Substitutions in a nanobody against replication protein RepA

The nanobody covers a surface made mostly of beta strands and loops on replication protein RepA from Candidatus Aenigmatarchaeota archaeon.

Target sequence: MAQERLIKRRLPSKEKSIVDIQPETDVRVRLMGTVIDTTPNSIIIDDGTGKTEVYFGEEQNITNGQLVRIITRILPLIDGFECRGEAIQVLDGFDLDLYKKARKIIKNF

Starting binder: QVQLQESGGGLVQPGGSLRLSCAASGDISRLKDEGWYRQSPGKQRELVATIFNGRPLSHVYSVKGRFTISRENAKNAWYLQMNSLKPEDTGVYYCHAITRGNGQSWGQGTQVTVSS

This is the structural model for those sequences.
Amino acid sequence: MAQERLIKRRLPSKEKSIVDIQPETDVRVRLMGTVIDTTPNSIIIDDGTGKTEVYFGEEQNITNGQLVRIITRILPLIDGFECRGEAIQVLDGFDLDLYKKARKIIKNF
Amino acid sequence: QVQLQESGGGLVQPGGSLRLSCAASGDISRLKDEGWYRQSPGKQRELVATIFNGRPLSHVYSVKGRFTISRENAKNAWYLQMNSLKPEDTGVYYCHAITRGNGQSWGQGTQVTVSS
Repeated sequence: MAQERLIKRRLPSKEKSIVDIQPETDVRVRLMGTVIDTTPNSIIIDDGTGKTEVYFGEEQNITNGQLVRIITRILPLIDGFECRGEAIQVLDGFDLDLYKKARKIIKNF
Repeated sequence: QVQLQESGGGLVQPGGSLRLSCAASGDISRLKDEGWYRQSPGKQRELVATIFNGRPLSHVYSVKGRFTISRENAKNAWYLQMNSLKPEDTGVYYCHAITRGNGQSWGQGTQVTVSS
């Protein structure tokens, strides 16, 4: 009963830093970063390890300086990869530095 | 591959100015983003300024617009002009670039120290 209701849920994305994206094996990742620019079809984010452009099919009504969480597919290219955004959430009031420190502690267990 | 080398760091008094330079070599015709990050002691690396697709995206992380990024195409270089420096600006400054296919390139870093 509970398992059947979970069948339609999207598979969990892997949380990754931009520098750690592995185009040959990563299918869907969750990125957290600050918006540094937008275009009609994309959002550019920075997470301190790098910057990447994430394409969306339509404008996302996101402004520069906002902290966001993005779920994106990683599409391999002959000479790199492309990020195709699937979801975006603004993270008002979130302390990214504290979150990154907490994640290092959890990983060490 | 694109190789990046920073220069222009050093020791400066509060209120002073520095200009950092990043020289790029290699396959530079494929750059689509140029920028500067910094890392202060005990903190995470943070973006300071960036130029995306040839457009300067000013200073999202600069408190009062004290830092200005610019590019000199003839020299394959970009710069960070830092004015009204504060002790809080002390750290290692890295130039960074994105290439076609989302490749990330980093310099080795240049130390900036702001102290009396």

All structures and outcomes here are predictions, with no experimental measurements behind them. Each mutant is made from the best design so far, called the template. Numbering runs sequentially along each chain, and every substitution is in the binder.

1. Problem: Would changing isoleucine 98 to leucine in CDR3 make binding weaker or stronger? Solution: Stronger, by prediction, and this mutant becomes the template. Both side chains rest against target Lys51, so the gain may arise elsewhere: binder Asn102 gains packing against target Thr52 and a hydrogen bond to the target's Glu53 backbone, although binder Gln44, Phe52 and His96 lose contacts.

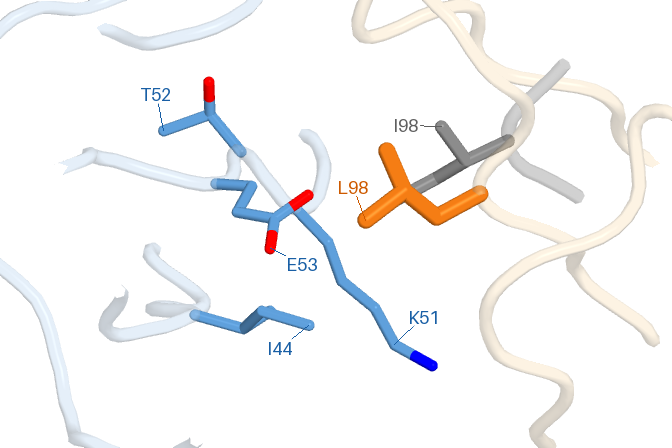
Isoleucine 98 (gray) to leucine (orange), with target Ile44, Lys51, Thr52 and Glu53 (blue). Here and below, any dashes link polar atoms that lie close in one sampled model; the text follows the consensus of the predictions, so the two can differ.

2. Problem: Does glycine 101 to tyrosine, with asparagine 102 to serine, weaken or strengthen the association? Solution: It greatly weakens the predicted association, leaving no reliable pose. Both original CDR3 residues hydrogen-bond to the backbone of target Phe81, and either substitution could disturb that pairing.

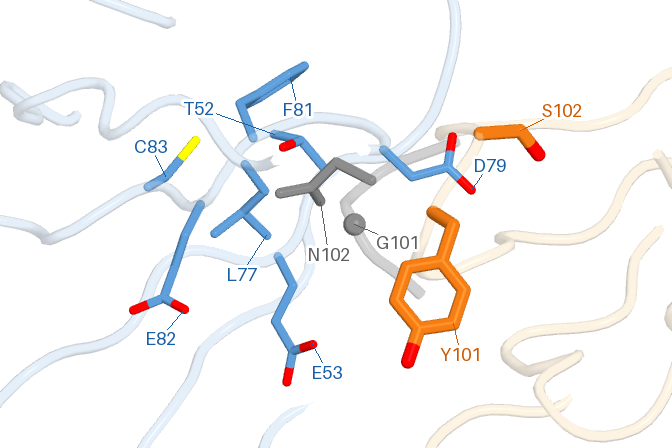
Glycine 101 to tyrosine and asparagine 102 to serine, overlaid on the template's pose near target Thr52 and Phe81.

3. Problem: Is lysine 32 to proline expected to enhance or reduce affinity? Solution: It is expected to reduce it. The mutant's placement is uncertain, but proline cannot keep this CDR1 lysine's salt bridge to target Glu53, and it may also distort the loop.

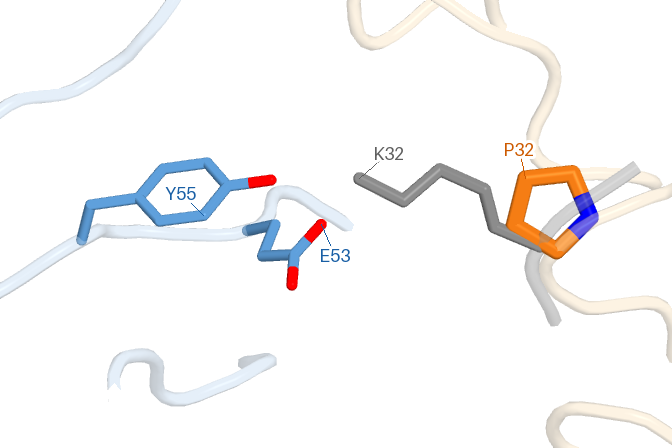
Lysine 32 to proline, with target Glu53 and Tyr55.

4. Problem: Does asparagine 102 to threonine reduce affinity? Solution: Yes, predicted affinity falls sharply, and no dependable pose emerges. Asparagine hydrogen-bonds to target Thr52 and the backbones of target Glu53 and Phe81, partners that threonine's shorter side chain probably cannot span.

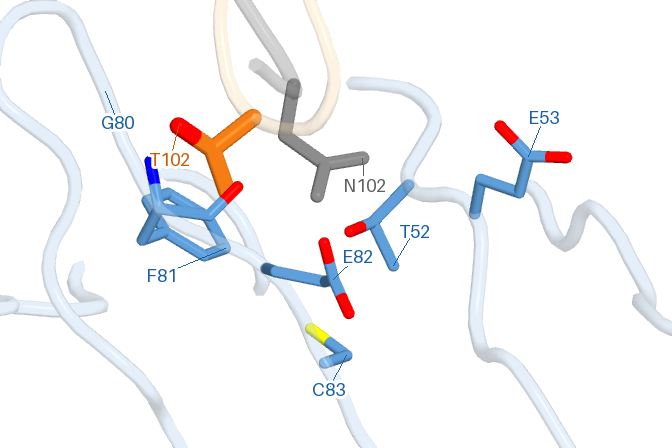
Asparagine 102 to threonine, overlaid near target Thr52, Glu53 and Phe81.

5. Problem: How does the asparagine 102 to tryptophan mutant bind compared with the template? Solution: Far more weakly, as modelled, with no settled placement. The large ring probably fits poorly where the small amide nestles against target Thr52 and Phe81.

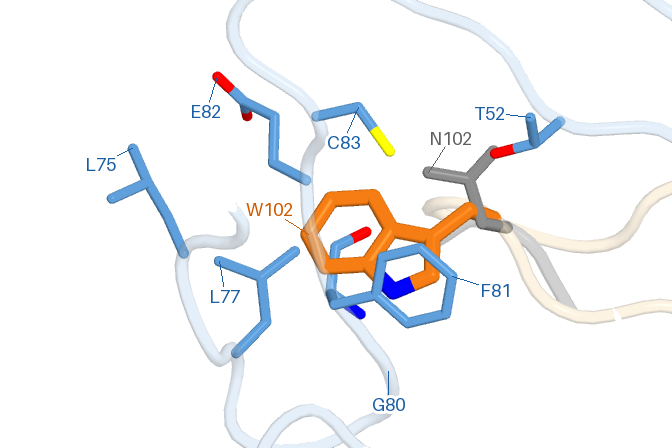
Asparagine 102 to tryptophan, overlaid near target Thr52, Leu77 and Phe81.

6. Problem: What is the effect of asparagine 102 to glutamine with glutamine 104 to asparagine? Solution: Computed affinity drops steeply, and the pose is unresolved. Both positions keep an amide, but altered reach may spoil their hydrogen bonds to the target backbone, including that of binder Gln104 to target Lys51. Neither substitution is tested alone.

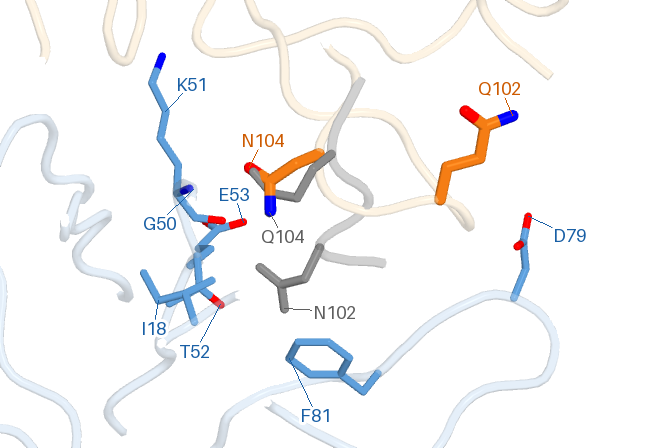
Asparagine 102 to glutamine and glutamine 104 to asparagine, overlaid near target Lys51, Thr52 and Phe81.

7. Problem: Would the asparagine 102 to isoleucine mutant bind more weakly or more strongly? Solution: Much more weakly, according to the prediction, which cannot place it reliably. Isoleucine might pack against target Phe81, but its hydrocarbon side chain cannot replace the amide's hydrogen bonds.

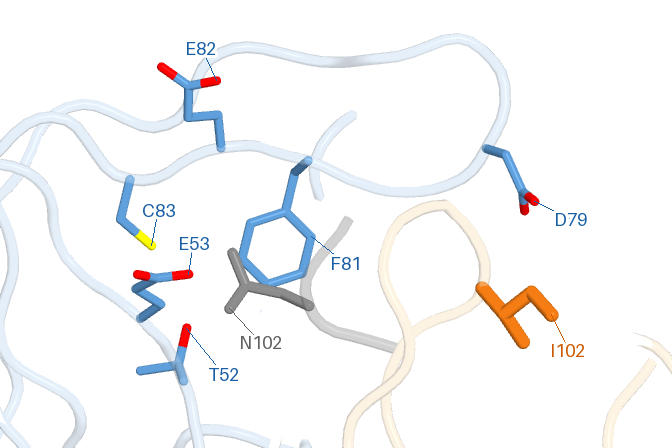
Asparagine 102 to isoleucine, overlaid near target Thr52, Glu53 and Phe81.

8. Problem: Does asparagine 102 to glutamate weaken or strengthen the association? Solution: It severely weakens the modelled association, with no convincing pose. Glutamate loses the amide's hydrogen-bond donor and may be repelled by target Glu53 and Glu82.

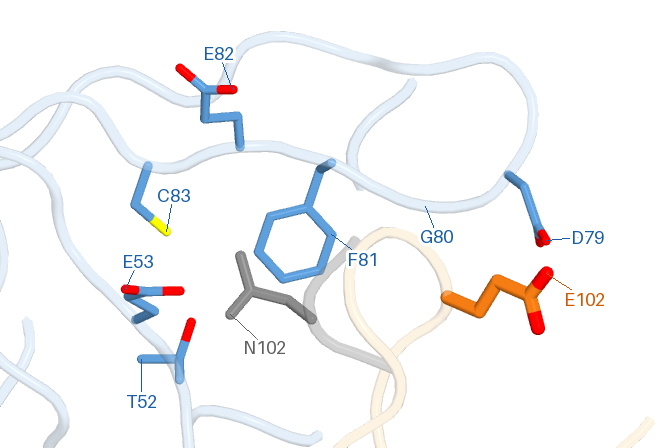
Asparagine 102 to glutamate, overlaid near target Glu53, Phe81 and Glu82.

9. Problem: Should glycine 103 to arginine enhance or reduce affinity? Solution: It is expected to enhance it, and arginine joins the template. Glycine makes no lasting target contact, whereas arginine reaches from CDR3 to lie against target Gly80. The neighbouring acidic Asp79 of the target may also suit its positive charge.

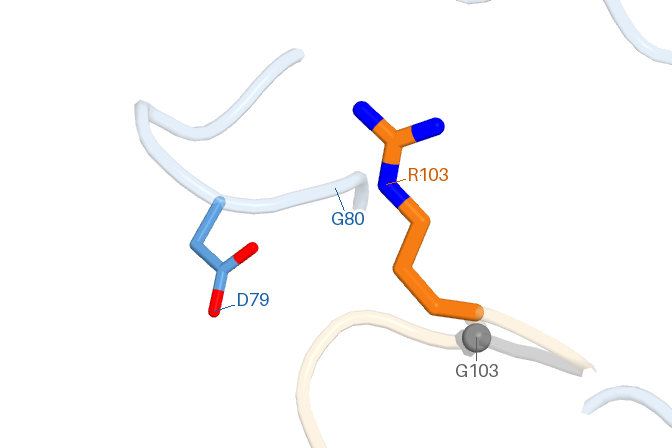
Glycine 103 to arginine, with target Asp79 and Gly80.

10. Problem: Does histidine 59 to isoleucine in CDR2 reduce affinity? Solution: No, predicted affinity stays about level, and the template stands. Histidine leans on target Ile36 while isoleucine only grazes it, suggesting that this contact contributes little.

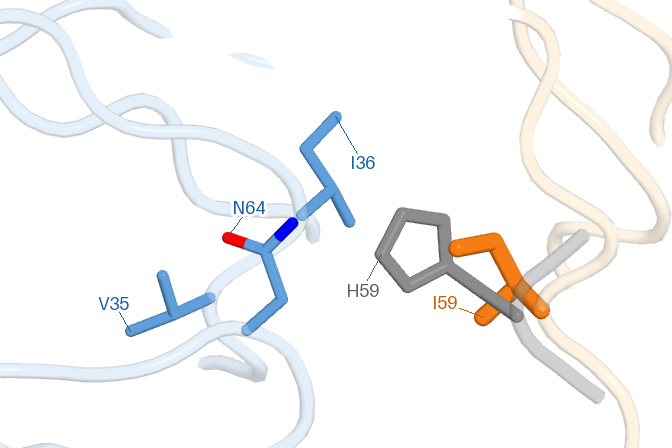
Histidine 59 to isoleucine, with target Val35, Ile36 and Asn64.

11. Problem: How does a mutant with glycine 35 to lysine and histidine 59 to glycine bind? Solution: Far more weakly than the template, by prediction, and its position is unclear. Lysine may crowd and repel target Lys51, which the CDR1 glycine just brushes, while removing histidine sacrifices packing on target Ile36. Their effects cannot be separated.

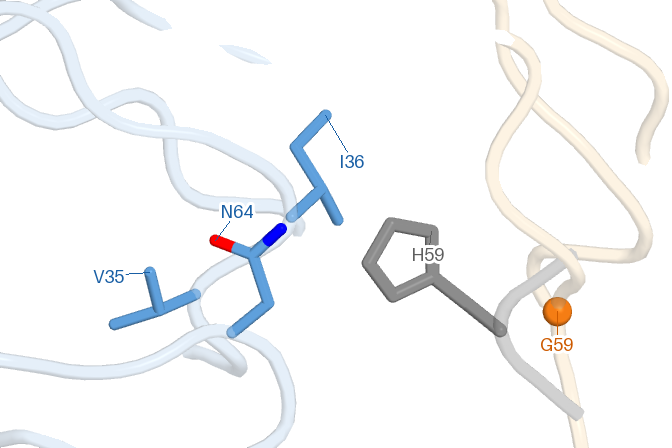
Histidine 59 to glycine, overlaid near target Val35, Ile36 and Asn64.

12. Problem: What do phenylalanine 52 to lysine and glutamine 104 to glutamate do to affinity? Solution: Computed affinity decreases. In CDR2, lysine trades the ring's packing on target Asp37, Thr39 and Ile44 for a salt bridge to that aspartate. Glutamate keeps the hydrogen bond to the target's Lys51 backbone. Binder Asp33, Tyr37 and Leu47 lose some packing, which may outweigh the new bridge.

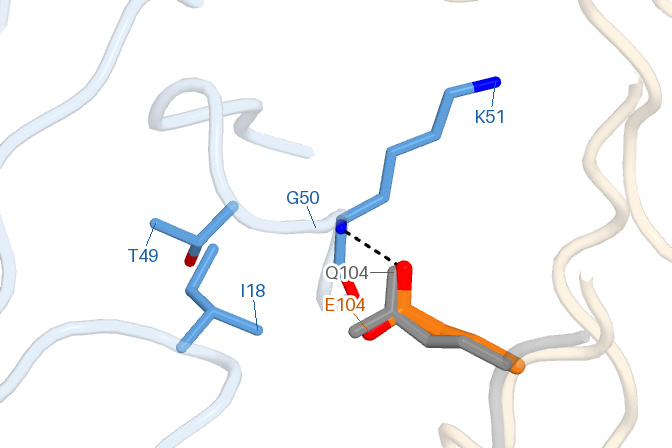
Glutamine 104 to glutamate, with target Thr49, Gly50 and Lys51.

13. Problem: Would aspartate 33 to serine with leucine 57 to isoleucine make binding weaker or stronger? Solution: Stronger, as modelled, and both are carried forward. Serine replaces a salt bridge to target Lys51 with a hydrogen bond, isoleucine touches target Asp37 as leucine does, and binder Lys32 gains packing on target Glu53. These contacts do not clearly explain the gain.

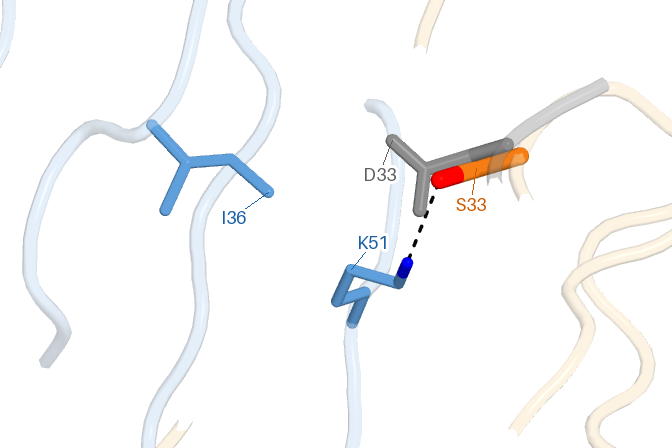
Aspartate 33 to serine, with target Ile36 and Lys51.

14. Problem: Do isoleucine 57 to tyrosine and glutamine 104 to lysine weaken or strengthen the association? Solution: They are predicted to weaken it greatly, with no trustworthy pose. Tyrosine may be too bulky beside target Asp37, or lysine may fail to reproduce glutamine's hydrogen bonds to the backbones of target Thr49 and Lys51.

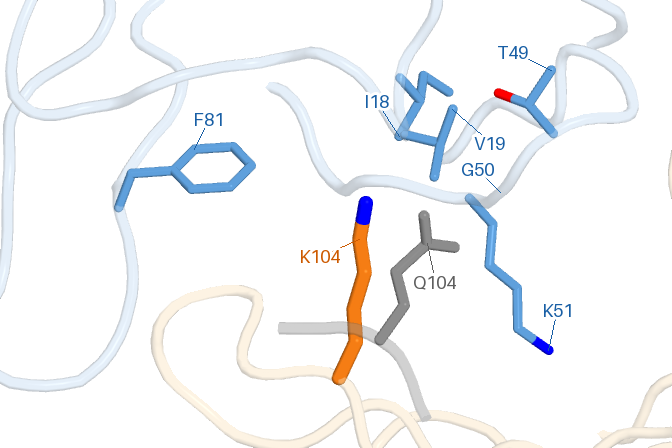
Glutamine 104 to lysine, with target Thr49, Gly50 and Lys51.

15. Problem: Is arginine 55 to lysine with leucine 98 to isoleucine affinity-enhancing or affinity-reducing? Solution: It is expected to be neither, so the template stays. Lysine preserves the salt bridge to target Asp37, and isoleucine the packing on target Lys51. Extra packing around that target lysine may offset the loss of binder Asn102's hydrogen bonds to the target backbone.

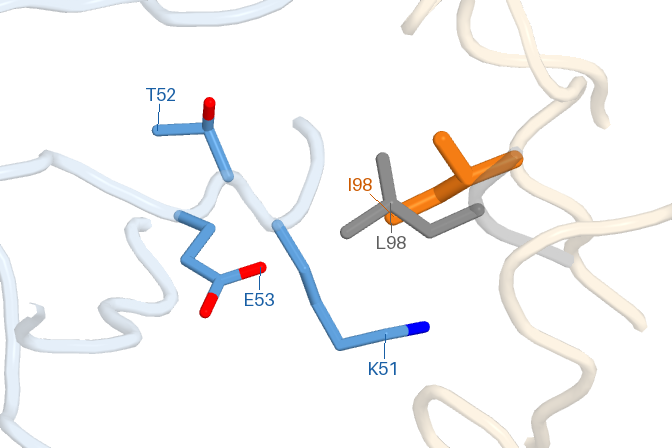
Leucine 98 to isoleucine, with target Lys51, Thr52 and Glu53.

16. Problem: Do histidine 59 to serine, histidine 96 to tyrosine and asparagine 102 to proline reduce affinity? Solution: Yes, drastically in the prediction, which finds no firm pose. The histidines contact target Ile36 and Lys51, respectively. Losing the asparagine could suffice, given its earlier single substitutions, though the other changes may contribute.

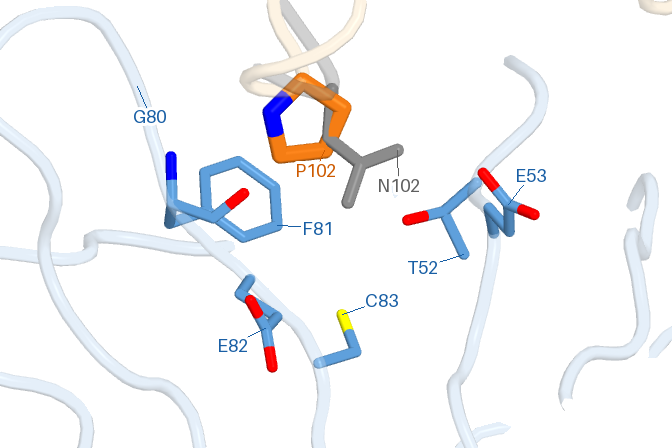
Asparagine 102 to proline, overlaid near target Thr52, Glu53 and Phe81.

17. Problem: How does the asparagine 53 to arginine mutant compare with the template? Solution: It is predicted to bind more tightly and becomes the template. This CDR2 asparagine hardly reaches target Thr39. Arginine packs against it, hydrogen-bonds to the target's Thr38 backbone and forms a salt bridge with target Asp37, so length and charge probably both help.

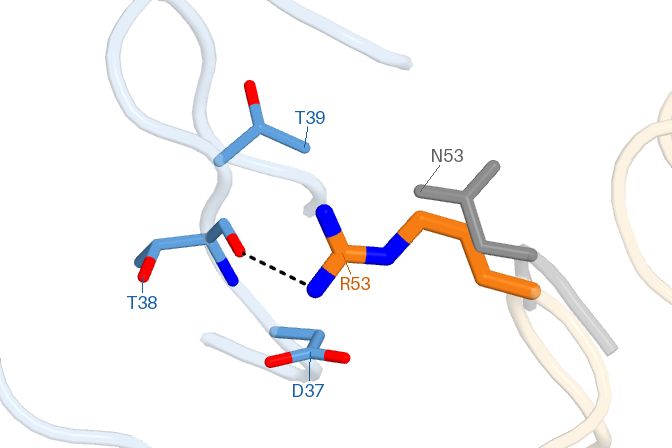
Asparagine 53 to arginine, with target Asp37, Thr38 and Thr39.

18. Problem: How do lysine 32 to arginine and threonine 99 to serine affect affinity? Solution: Computed affinity increases, and both are kept. Arginine retains the salt bridge to target Glu53, perhaps with better geometry, while neither residue at binder position 99 steadily touches the target. Binder Thr50 gains packing on target Lys51. Neither substitution can take sole credit.

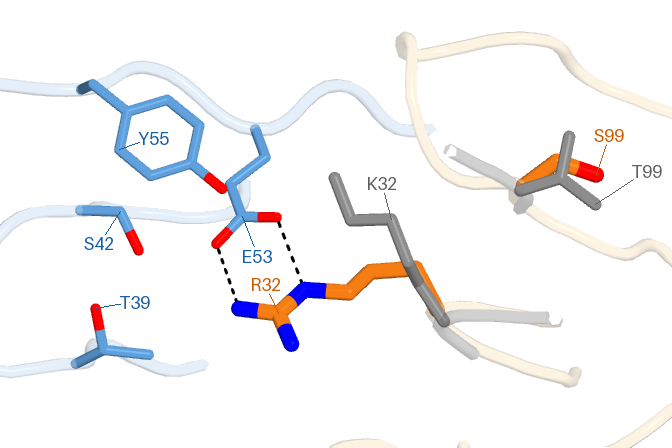
Lysine 32 to arginine and threonine 99 to serine, with target Glu53 and Tyr55.

19. Problem: Would phenylalanine 52 to alanine, serine 58 to aspartate and glutamine 104 to asparagine make binding weaker or stronger? Solution: Stronger, by prediction, and all three are kept. Alanine still touches target Asp37 but gives up target Thr39 and Ile44. Binder position 58 remains without lasting contact, and asparagine keeps the hydrogen bond to the target's Lys51 backbone. Binder Trp106 gains packing on target Thr49, so smaller side chains may let the binder settle differently, but the cause is uncertain.

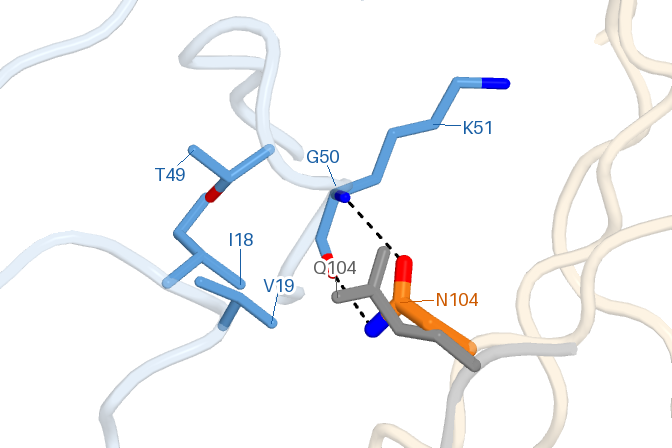
Glutamine 104 to asparagine, with target Thr49, Gly50 and Lys51.

Mutant 19 is the best design overall, with a confidently modelled interface and far stronger predicted binding than the start.

Final binder: QVQLQESGGGLVQPGGSLRLSCAASGDISRLRSEGWYRQSPGKQRELVATIARGRPIDHVYSVKGRFTISRENAKNAWYLQMNSLKPEDTGVYYCHALSRGNRNSWGQGTQVTVSS

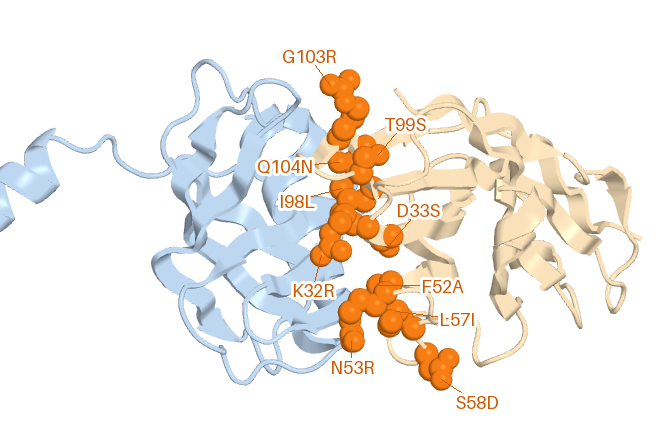
The final complex, with the target pale blue, the binder pale orange and side chains that differ from the start as orange spheres.

Above all, the predictions favor asparagine at binder position 102, where its compact amide hydrogen-bonds to target Thr52 and the backbones of target Glu53 and Phe81. Every mutant replacing it fares far worse. Nearby, binder Gly101 pairs with the target backbone, and either glutamine or asparagine at binder position 104 supplies another hydrogen bond.

They also favor arginines at binder positions 32, 53 and 103, facing target Glu53, Asp37 and Asp79, respectively. Target Lys51 appears not to need an acidic partner: it hydrogen-bonds to binder Ser33 and Thr50 and lies against binder Tyr37, Leu47, His96 and Leu98. Binder position 52 need not be aromatic.

The predictions argue against proline at binder position 32. They also suggest caution with lysine at binder positions 35, 52 or 104 and tyrosine at 57, 96 or 101, although these appear only alongside other substitutions.